The target was a rubrerythrin diiron-binding domain-containing protein from a Thermoprotei archaeon.

Target sequence: MPHTIADILKAAIGLEKKMSEFYRKFAEVVPAHRVLLLRFSSDEIRHAEILTQLIEEAGSAILNQPAPRAVEEALSRAREDGHRLVRVVDSLRRGGRVEREVLYQVMIANEECSMEFYRALHGSLSPEGKRALLKILEEEYEHLEAARRLRTRIQGL

Starting minibinder sequence: LFEQIRRRFRRLDFGGDPDARDSGETLVEALGPDASPEVIRERLRRAKRLFDFVYPEKAGLFDALE

Structure prediction before any mutation:
């Protein structure tokens, strides 16, 4: 069944919450970055709150629209990348060892997918929704830049 | 520096695309008028890359803000 815009926004909320948990667990196992990673975790929760407010404030006409194909495809890719993120979080919850390189790969992949997803969704929203997604995109880009810098430092050591 | 960037932004031609202009204005206002010039320049670089990402057909328009 095709998703509505409401379904897409609810899926986005779920993805943000999974990223938040990922950052919390990442902060536990890499104390050198704890402050930064906990800030990113908090950012993802705030994104979930912004998306919740969009659902509450949007009209049923917008919420009931079928999602464009590009949005459906972006969600599918984000969910596929999310499977690895979930497996990593589950391993960390059980006290398993996860290589730092894997943690950065998961972070980068999911932030990239998030950006593609929000870009695709952006065109389907009201002007106010577009501004909200632009703020989310700005913060996801900051997360992605930080991940790339941190990964580069490790590879150079 | 912030007010100089705002003045340059107002002169940009968005080709009658109010959504792109509104998004660009949102990105410029987020630079923070009270931030140091170094912070503003870094935020502007990010704003340029983000704008080009969202509006690839208008890529390069934000270069004039430097």
């Amino acid at each position: 069944m095709p998703h509505t815009i409401a379904d897409i926004l609810k899926a986005a909320i779920g993805l943000e919450k999974k990223m938040s948990e990922f950052y919390r667990k990442f902060a536990e196992v890499v104390p050198a970055h704890r402050v930064l990673l906990l800030r990113f975790s908090s950012d993802e929760i705030r994104h979930a709150e912004i998306l919740t407010q969009l659902i509450e404030e949007a009209g049923s006409a917008i919420l009931n629209q079928p999602a464009p194909r590009a949005v459906e495809e972006a969600l599918s890719r984000a969910r596929e990348d999310g499977h690895r993120l979930v497996r990593v979080v589950d391993s960390l919850r059980r006290g398993g060892r996860v290589e730092r390189e894997v943690l950065y790969q998961v972070m980068i992949a999911n932030e990239e997918c998030s950006m593609e997803f929000y870009r695709a969704l952006h065109g389907s929203l009201s002007p106010e929704g577009k501004r909200a997604l632009l703020k989310i995109l700005e913060e996801e880009y900051e997360h992605l830049e930080a991940a790339r810098r941190l990964r580069t430092r490790i590879q150079g050591l | 520096l912030f007010e100089q960037i705002r003045r340059r932004f107002r002169r940009l031609d968005f080709g009658g695309d109010p959504d792109a202009r509104d998004s660009g204005e949102t990105l410029v206002e987020a630079l923070g008028p009270d931030a140091s010039p170094e912070v503003i320049r870094e935020r502007l670089r990010r704003a340029k890359r983000l704008f080009d990402f969202v509006y690839p057909e208008k890529a390069g328009l934000f270069d004039a803000l430097e």

All structures and outcomes were computed predictions, and none was tested experimentally.

## Variant 1

With Tyr55→Leu, the binder was predicted to rank alongside its parent, the starting design, which was retained. The binder's loop tyrosine had rested against target His122, whereas leucine found no lasting partner. That ring contact apparently contributed little in this pose.

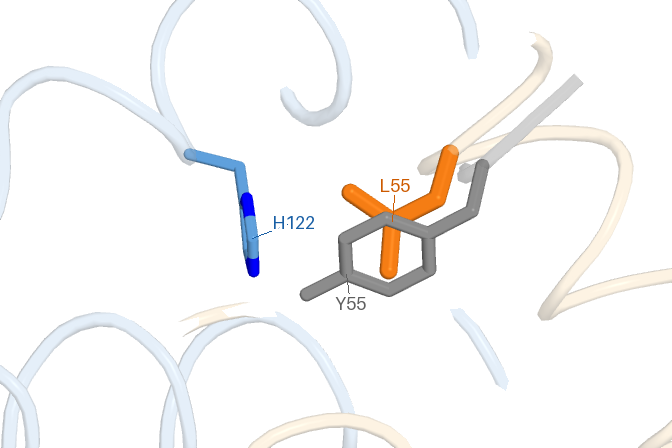
Tyr55→Leu near target His122, with the old side chain gray, the new one orange and the target residue blue. Throughout, dashed lines are the polar contacts of just the one model drawn; only those that persist from model to model count as bonds in the text.

## Variant 2

In the Arg46→Asp, Phe53→Ser variant, predicted recognition of the target was far poorer than in the parent. In binder helix 3, Arg46 had touched target Tyr141, while Phe53 had lain against target Met115, Glu116 and Arg119. The variant could not be placed reliably. Loss of the aromatic surface was a plausible cause, although the charge reversal could also have contributed.

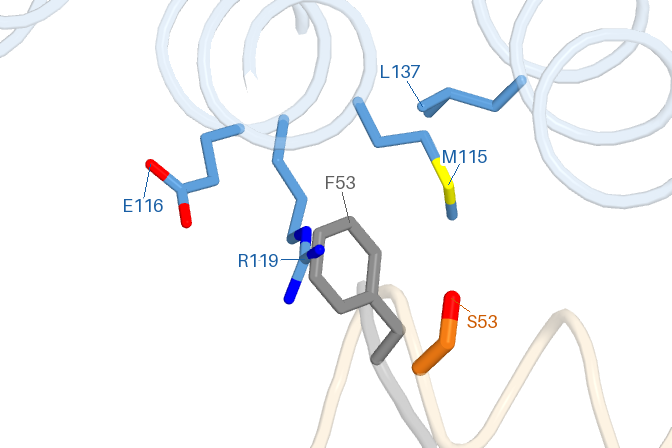
Phe53→Ser with target Met115, Glu116, Arg119 and Leu137.

## Variant 3

With Ser23→Phe, predicted affinity rose sharply, and this variant became the parent. The serine in binder helix 2 had only grazed target His122 and Leu134. Phenylalanine packed against target His122 and Leu137, probably covering a partly nonpolar patch that serine was too small to fill.

The binder also shifted. Its Asp22 exchanged a salt bridge with target Arg131 for one with Lys130, and its Thr26 gained a hydrogen bond to target His122.

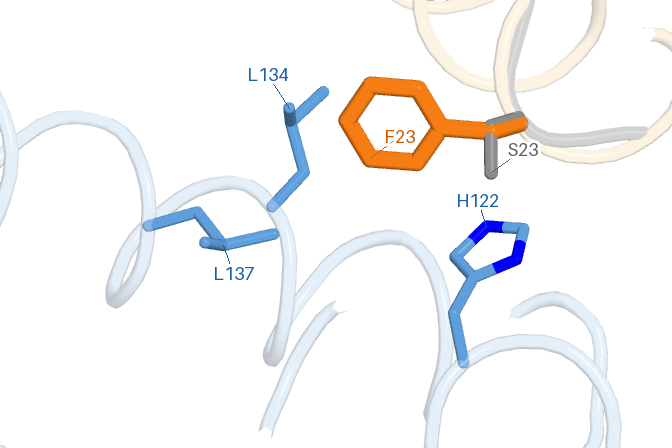
Ser23→Phe with target His122, Leu134 and Leu137, the old binder superposed on the new pose.

## Variant 4

With Asp22→Gln and Phe53→Arg, the complex was expected to be less stable. Neutral binder Gln22 lost the salt bridge to target Lys130. Binder Arg53 kept the ring's contacts with target Met115, Tyr141 and Leu144, but brought a positive charge near target Arg148. Either electrostatic penalty could have explained the decline.

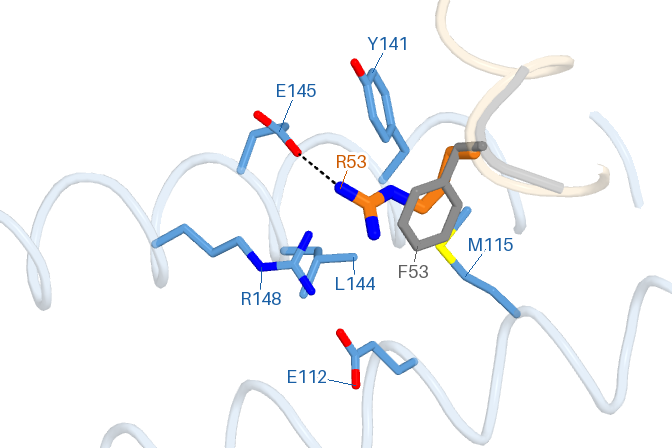
Phe53→Arg with target Met115, Tyr141, Leu144 and Arg148.

## Variant 5

Phe23→Ala with Phe53→Ser gave what was predicted to be a far poorer binder than the parent. No reliable pose emerged. One binder ring had covered target His122 and Leu137, and the other Met115, Tyr141 and Leu144, so the changes probably removed a hydrophobic anchor from each contacting helix.

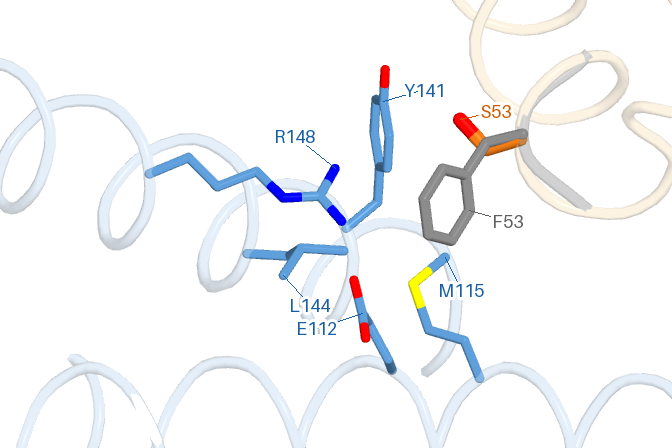
Phe53→Ser with target Met115, Tyr141 and Leu144, the variant superposed on the parent's pose.

## Variant 6

With Phe23→Thr and Thr26→Tyr, the binder was predicted to rank below the parent. Binder Thr23 touched target Leu134 instead of His122 and Leu137, and binder Tyr26 lacked the hydrogen bond to target His122. The pose shifted, and the salt bridge to target Lys130 disappeared. A ring at position 26 apparently did not replace one at 23.

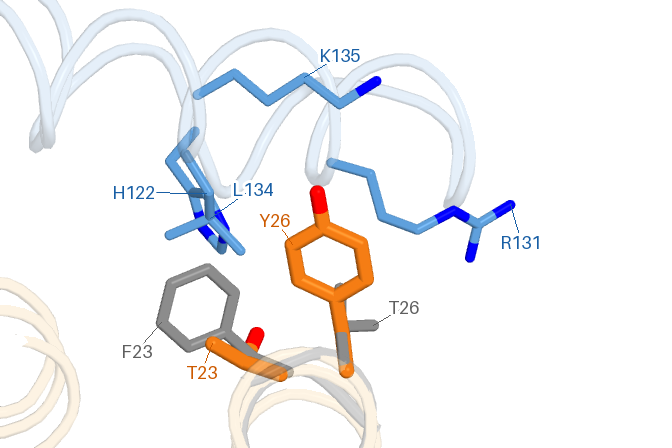
Phe23→Thr and Thr26→Tyr with target His122, Arg131 and Leu134, the old binder superposed on the new pose.

## Variant 7

In the Phe53→Met, Tyr55→Phe variant, modelled recognition was poorer than in the parent. Binder Met53 still met target Met115, Tyr141 and Leu144, and binder Phe55 still met target Arg119. These preserved contacts did not explain the loss, and neither change was isolated.

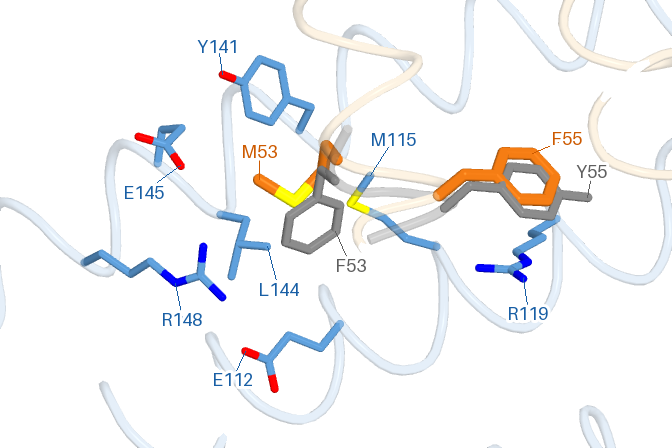
Phe53→Met and Tyr55→Phe with target Met115, Arg119, Tyr141 and Leu144.

## Variant 8

With Phe53→Ile, predicted affinity stayed about where it was, and the parent was kept. Isoleucine retained target Met115 and Tyr141 but lost Leu144, while binder Leu50 and Val54 gained contact with target Leu137. An aromatic ring thus seemed dispensable here, perhaps because neighbouring side chains compensated.

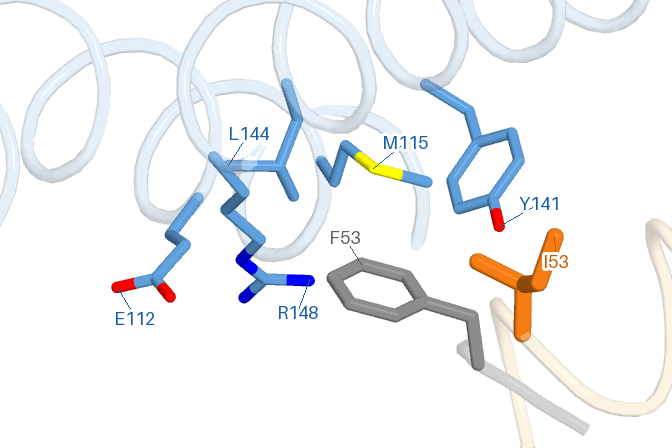
Phe53→Ile with target Met115, Tyr141 and Leu144.

## Variant 9

Once the binder acquired Phe53→Tyr and Lys58→His, the complex was predicted to be more stable, and both changes were carried forward. Binder Tyr53 kept the packing against target Met115, Tyr141 and Leu144, while loop position 58 had no persistent target contact before or after. A hydroxyl may have suited the charged rim of this patch, but the contacts neither explained the gain nor assigned it to one change.

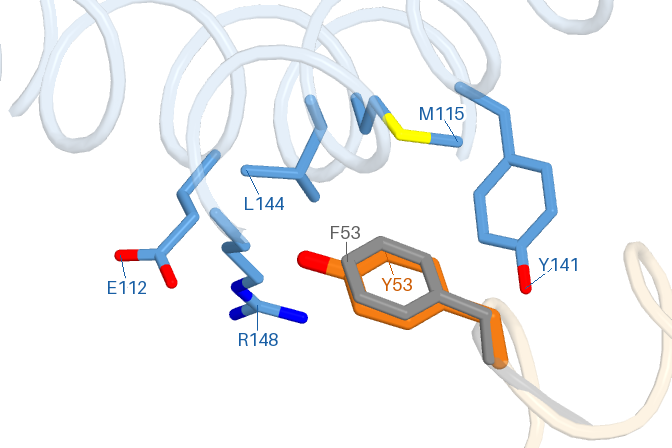
Phe53→Tyr with target Glu112, Met115, Tyr141, Leu144 and Arg148.

## Variant 10

Val54→Phe with Glu57→Gln gave a binder predicted to be on par with the parent, and neither change was kept. Binder Val54 had contacted only target Arg119, whereas phenylalanine also reached Met115 and Leu137. However, target Arg119 lost its backbone hydrogen bond with binder position 54 and its salt bridge with position 57. The added packing and polar losses may have cancelled.

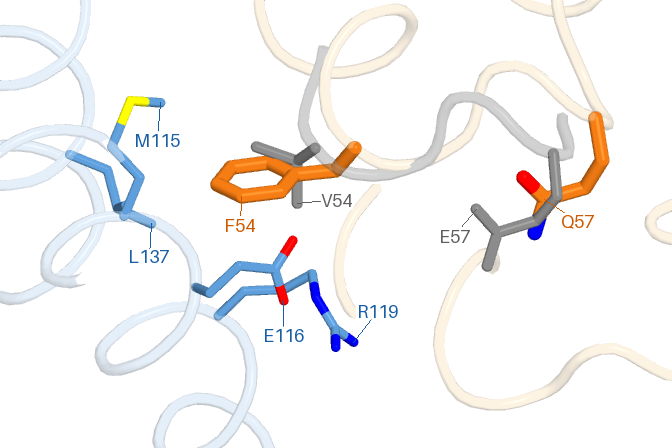
Val54→Phe and Glu57→Gln with target Met115, Arg119 and Leu137.

## Variant 11

With Thr26→Ser and Tyr55→Phe, the binder was predicted to rank below the parent. Binder Ser26 preserved the hydrogen bond to target His122 but no longer touched Lys130, while binder Phe55 remained against target Arg119. Threonine's methyl group may have supplied useful packing, though losing the tyrosine hydroxyl could also have mattered.

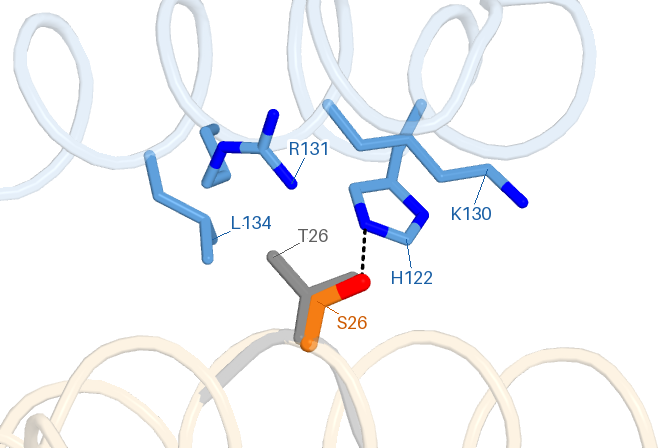
Thr26→Ser with target His122, Lys130, Arg131 and Leu134.

## Variant 12

In the Ala30→His, Tyr55→Phe variant, computed recognition was poorer than in the parent. Binder Ala30 had sat against target Arg131, but the larger histidine met Leu134, which lost its contact with binder Phe23. Crowding was one possible cause. Tyr55→Phe was another: although it preserved contact with target Arg119, it had also accompanied the declines in variants 7 and 11.

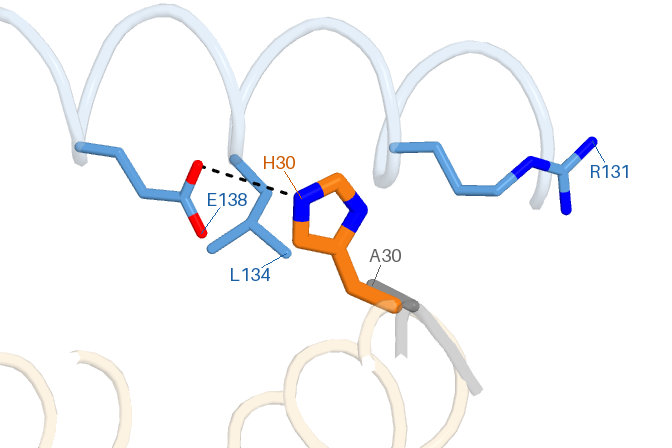
Ala30→His with target Arg131, Leu134 and Glu138.

## Variant 13

With Thr26→Ala, predicted affinity fell steeply. Alanine could not hydrogen-bond to target His122, lost contact with Lys130 and only brushed Leu134. This single change established the importance of binder Thr26 in the model, probably because it combined a hydroxyl with compact nonpolar packing.

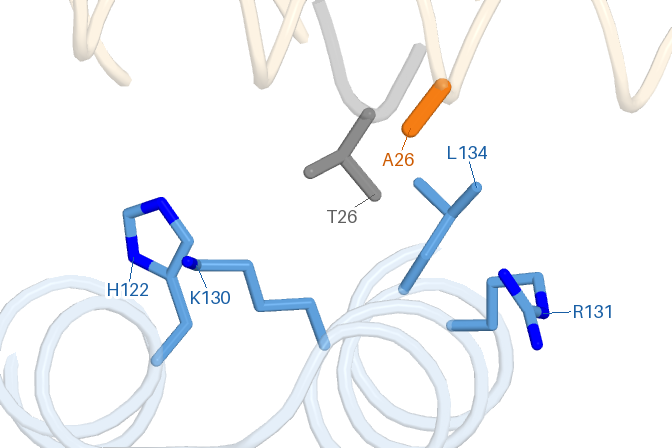
Thr26→Ala with target His122, Lys130, Arg131 and Leu134.

## Variant 14

With Phe23→Ser and Tyr53→Phe, the complex was expected to be far less stable. Both changes restored starting residues, and the pose shifted. Binder Ser23 scarcely reached target His122 and Leu134, while binder Phe53 returned to target Met115, Glu116 and Arg119. The salt bridge to target Lys130 and hydrogen bond to His122 were lost. Variant 3 suggested that position 23 accounted for much of the decline.

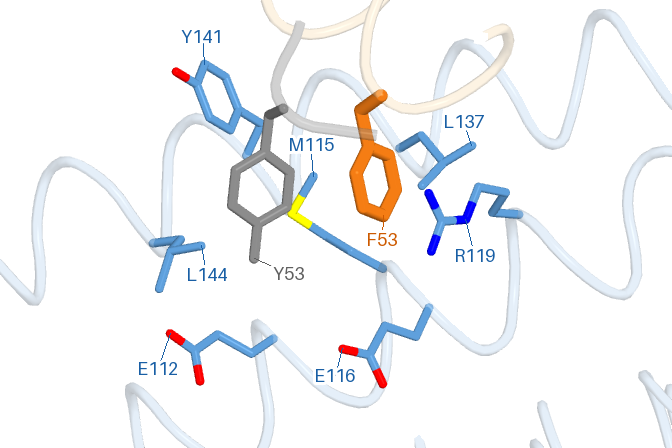
Tyr53→Phe with target Met115, Glu116, Arg119, Tyr141 and Leu144.

## Variant 15

Phe23→Asp gave what was predicted to be a much poorer binder than the parent. Aspartate hydrogen-bonded to target His122 and touched Leu134, but not Leu137. The binder moved, its Asp22 losing target Lys130 and its Thr26 losing the bond to target His122. A new polar bond apparently could not replace the ring's hydrophobic bulk.

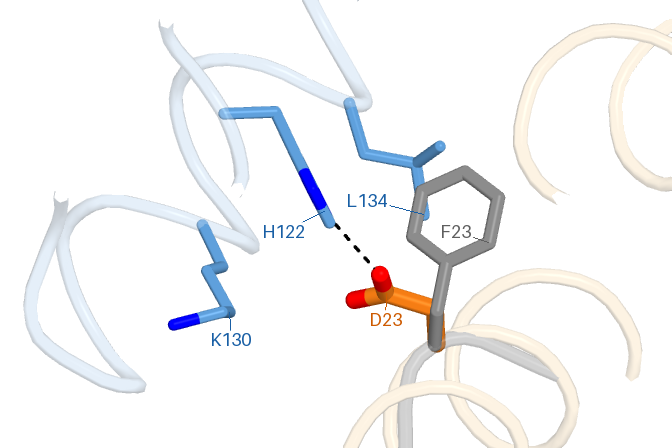
Phe23→Asp with target His122, Lys130 and Leu134, the old binder superposed on the new pose.

## Variant 16

With Leu27→Gln and Val54→Leu, the binder was predicted to rank above the parent, which it replaced. Binder Gln27 kept the contact with target Leu134. Binder Leu54 extended valine's packing on target Arg119 to Met115 and Leu137, although the backbone hydrogen bond and binder Glu57's salt bridge to that arginine were lost.

Broader hydrophobic coverage may have helped. However, phenylalanine had reached the same residues without a net gain in variant 10, so side-chain shape or the accompanying changes could have made the difference.

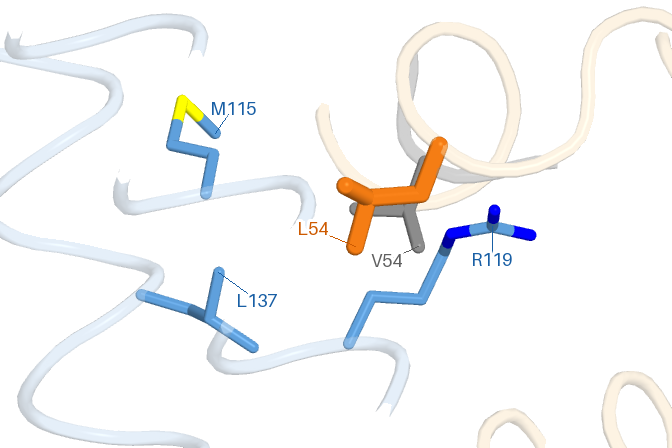
Val54→Leu with target Met115, Arg119 and Leu137.

## Variant 17

In the Ala30→Gly, Tyr53→Leu variant, predicted recognition was far poorer than in the parent, and no dependable pose was found. Binder Ala30 had touched target Arg131, and binder Tyr53 had covered target Met115, Tyr141 and Leu144. Glycine may have loosened helix 2, or leucine may have fitted poorly. Since isoleucine had been tolerated at 53, ring loss alone was an uncertain explanation.

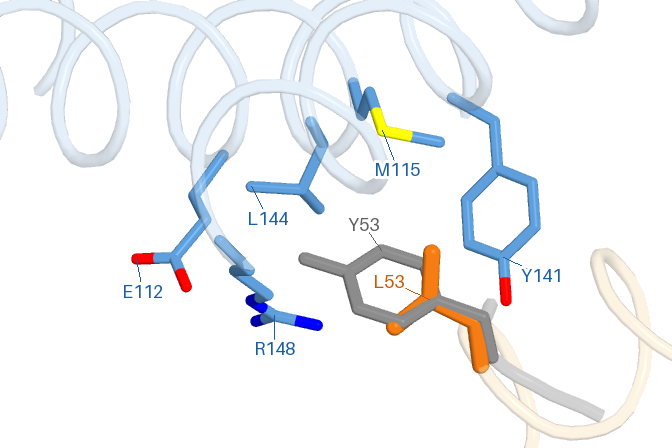
Tyr53→Leu with target Met115, Tyr141 and Leu144, the variant superposed on the parent's pose.

## Final design

Variant 16 was the best design and was predicted to bind far better than the start, with a confidently modelled interface. It carried Ser23→Phe, Leu27→Gln, Phe53→Tyr, Val54→Leu and Lys58→His.

Final sequence: LFEQIRRRFRRLDFGGDPDARDFGETQVEALGPDASPEVIRERLRRAKRLFDYLYPEHAGLFDALE

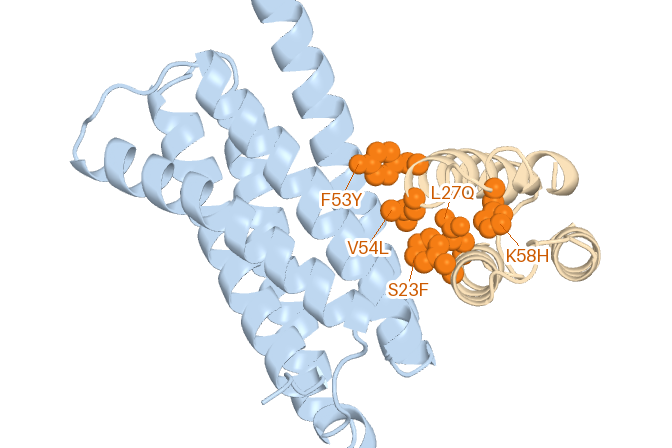
The final complex, with the target pale blue, the binder pale orange and side chains that differ from the start as orange spheres.

The predictions favored hydrophobic packing from two binder helices, supported by polar contacts. In helix 2, the clearest preferences were a large nonpolar ring at 23, against target His122, Leu134 and Leu137, and threonine at 26, hydrogen-bonded to target His122. Paired changes gave weaker support for an acidic residue at binder position 22, opposite target Lys130, and alanine at 30, against target Arg131.

In helix 3, they favored a bulky, largely nonpolar residue at 53, against target Met115, Tyr141 and Leu144. Tyrosine featured in the best design, and isoleucine matched phenylalanine. Binder Leu54 covered target Met115, Arg119 and Leu137, although its benefit was never separated from that of binder Gln27, nor Tyr53's from His58's.

The predictions argued most directly against small or polar residues at binder position 23 and alanine at 26. Serine, arginine, methionine or leucine at 53, glycine or histidine at 30, and phenylalanine at 55 also warranted caution, each having appeared only in poorer variants that carried a second change.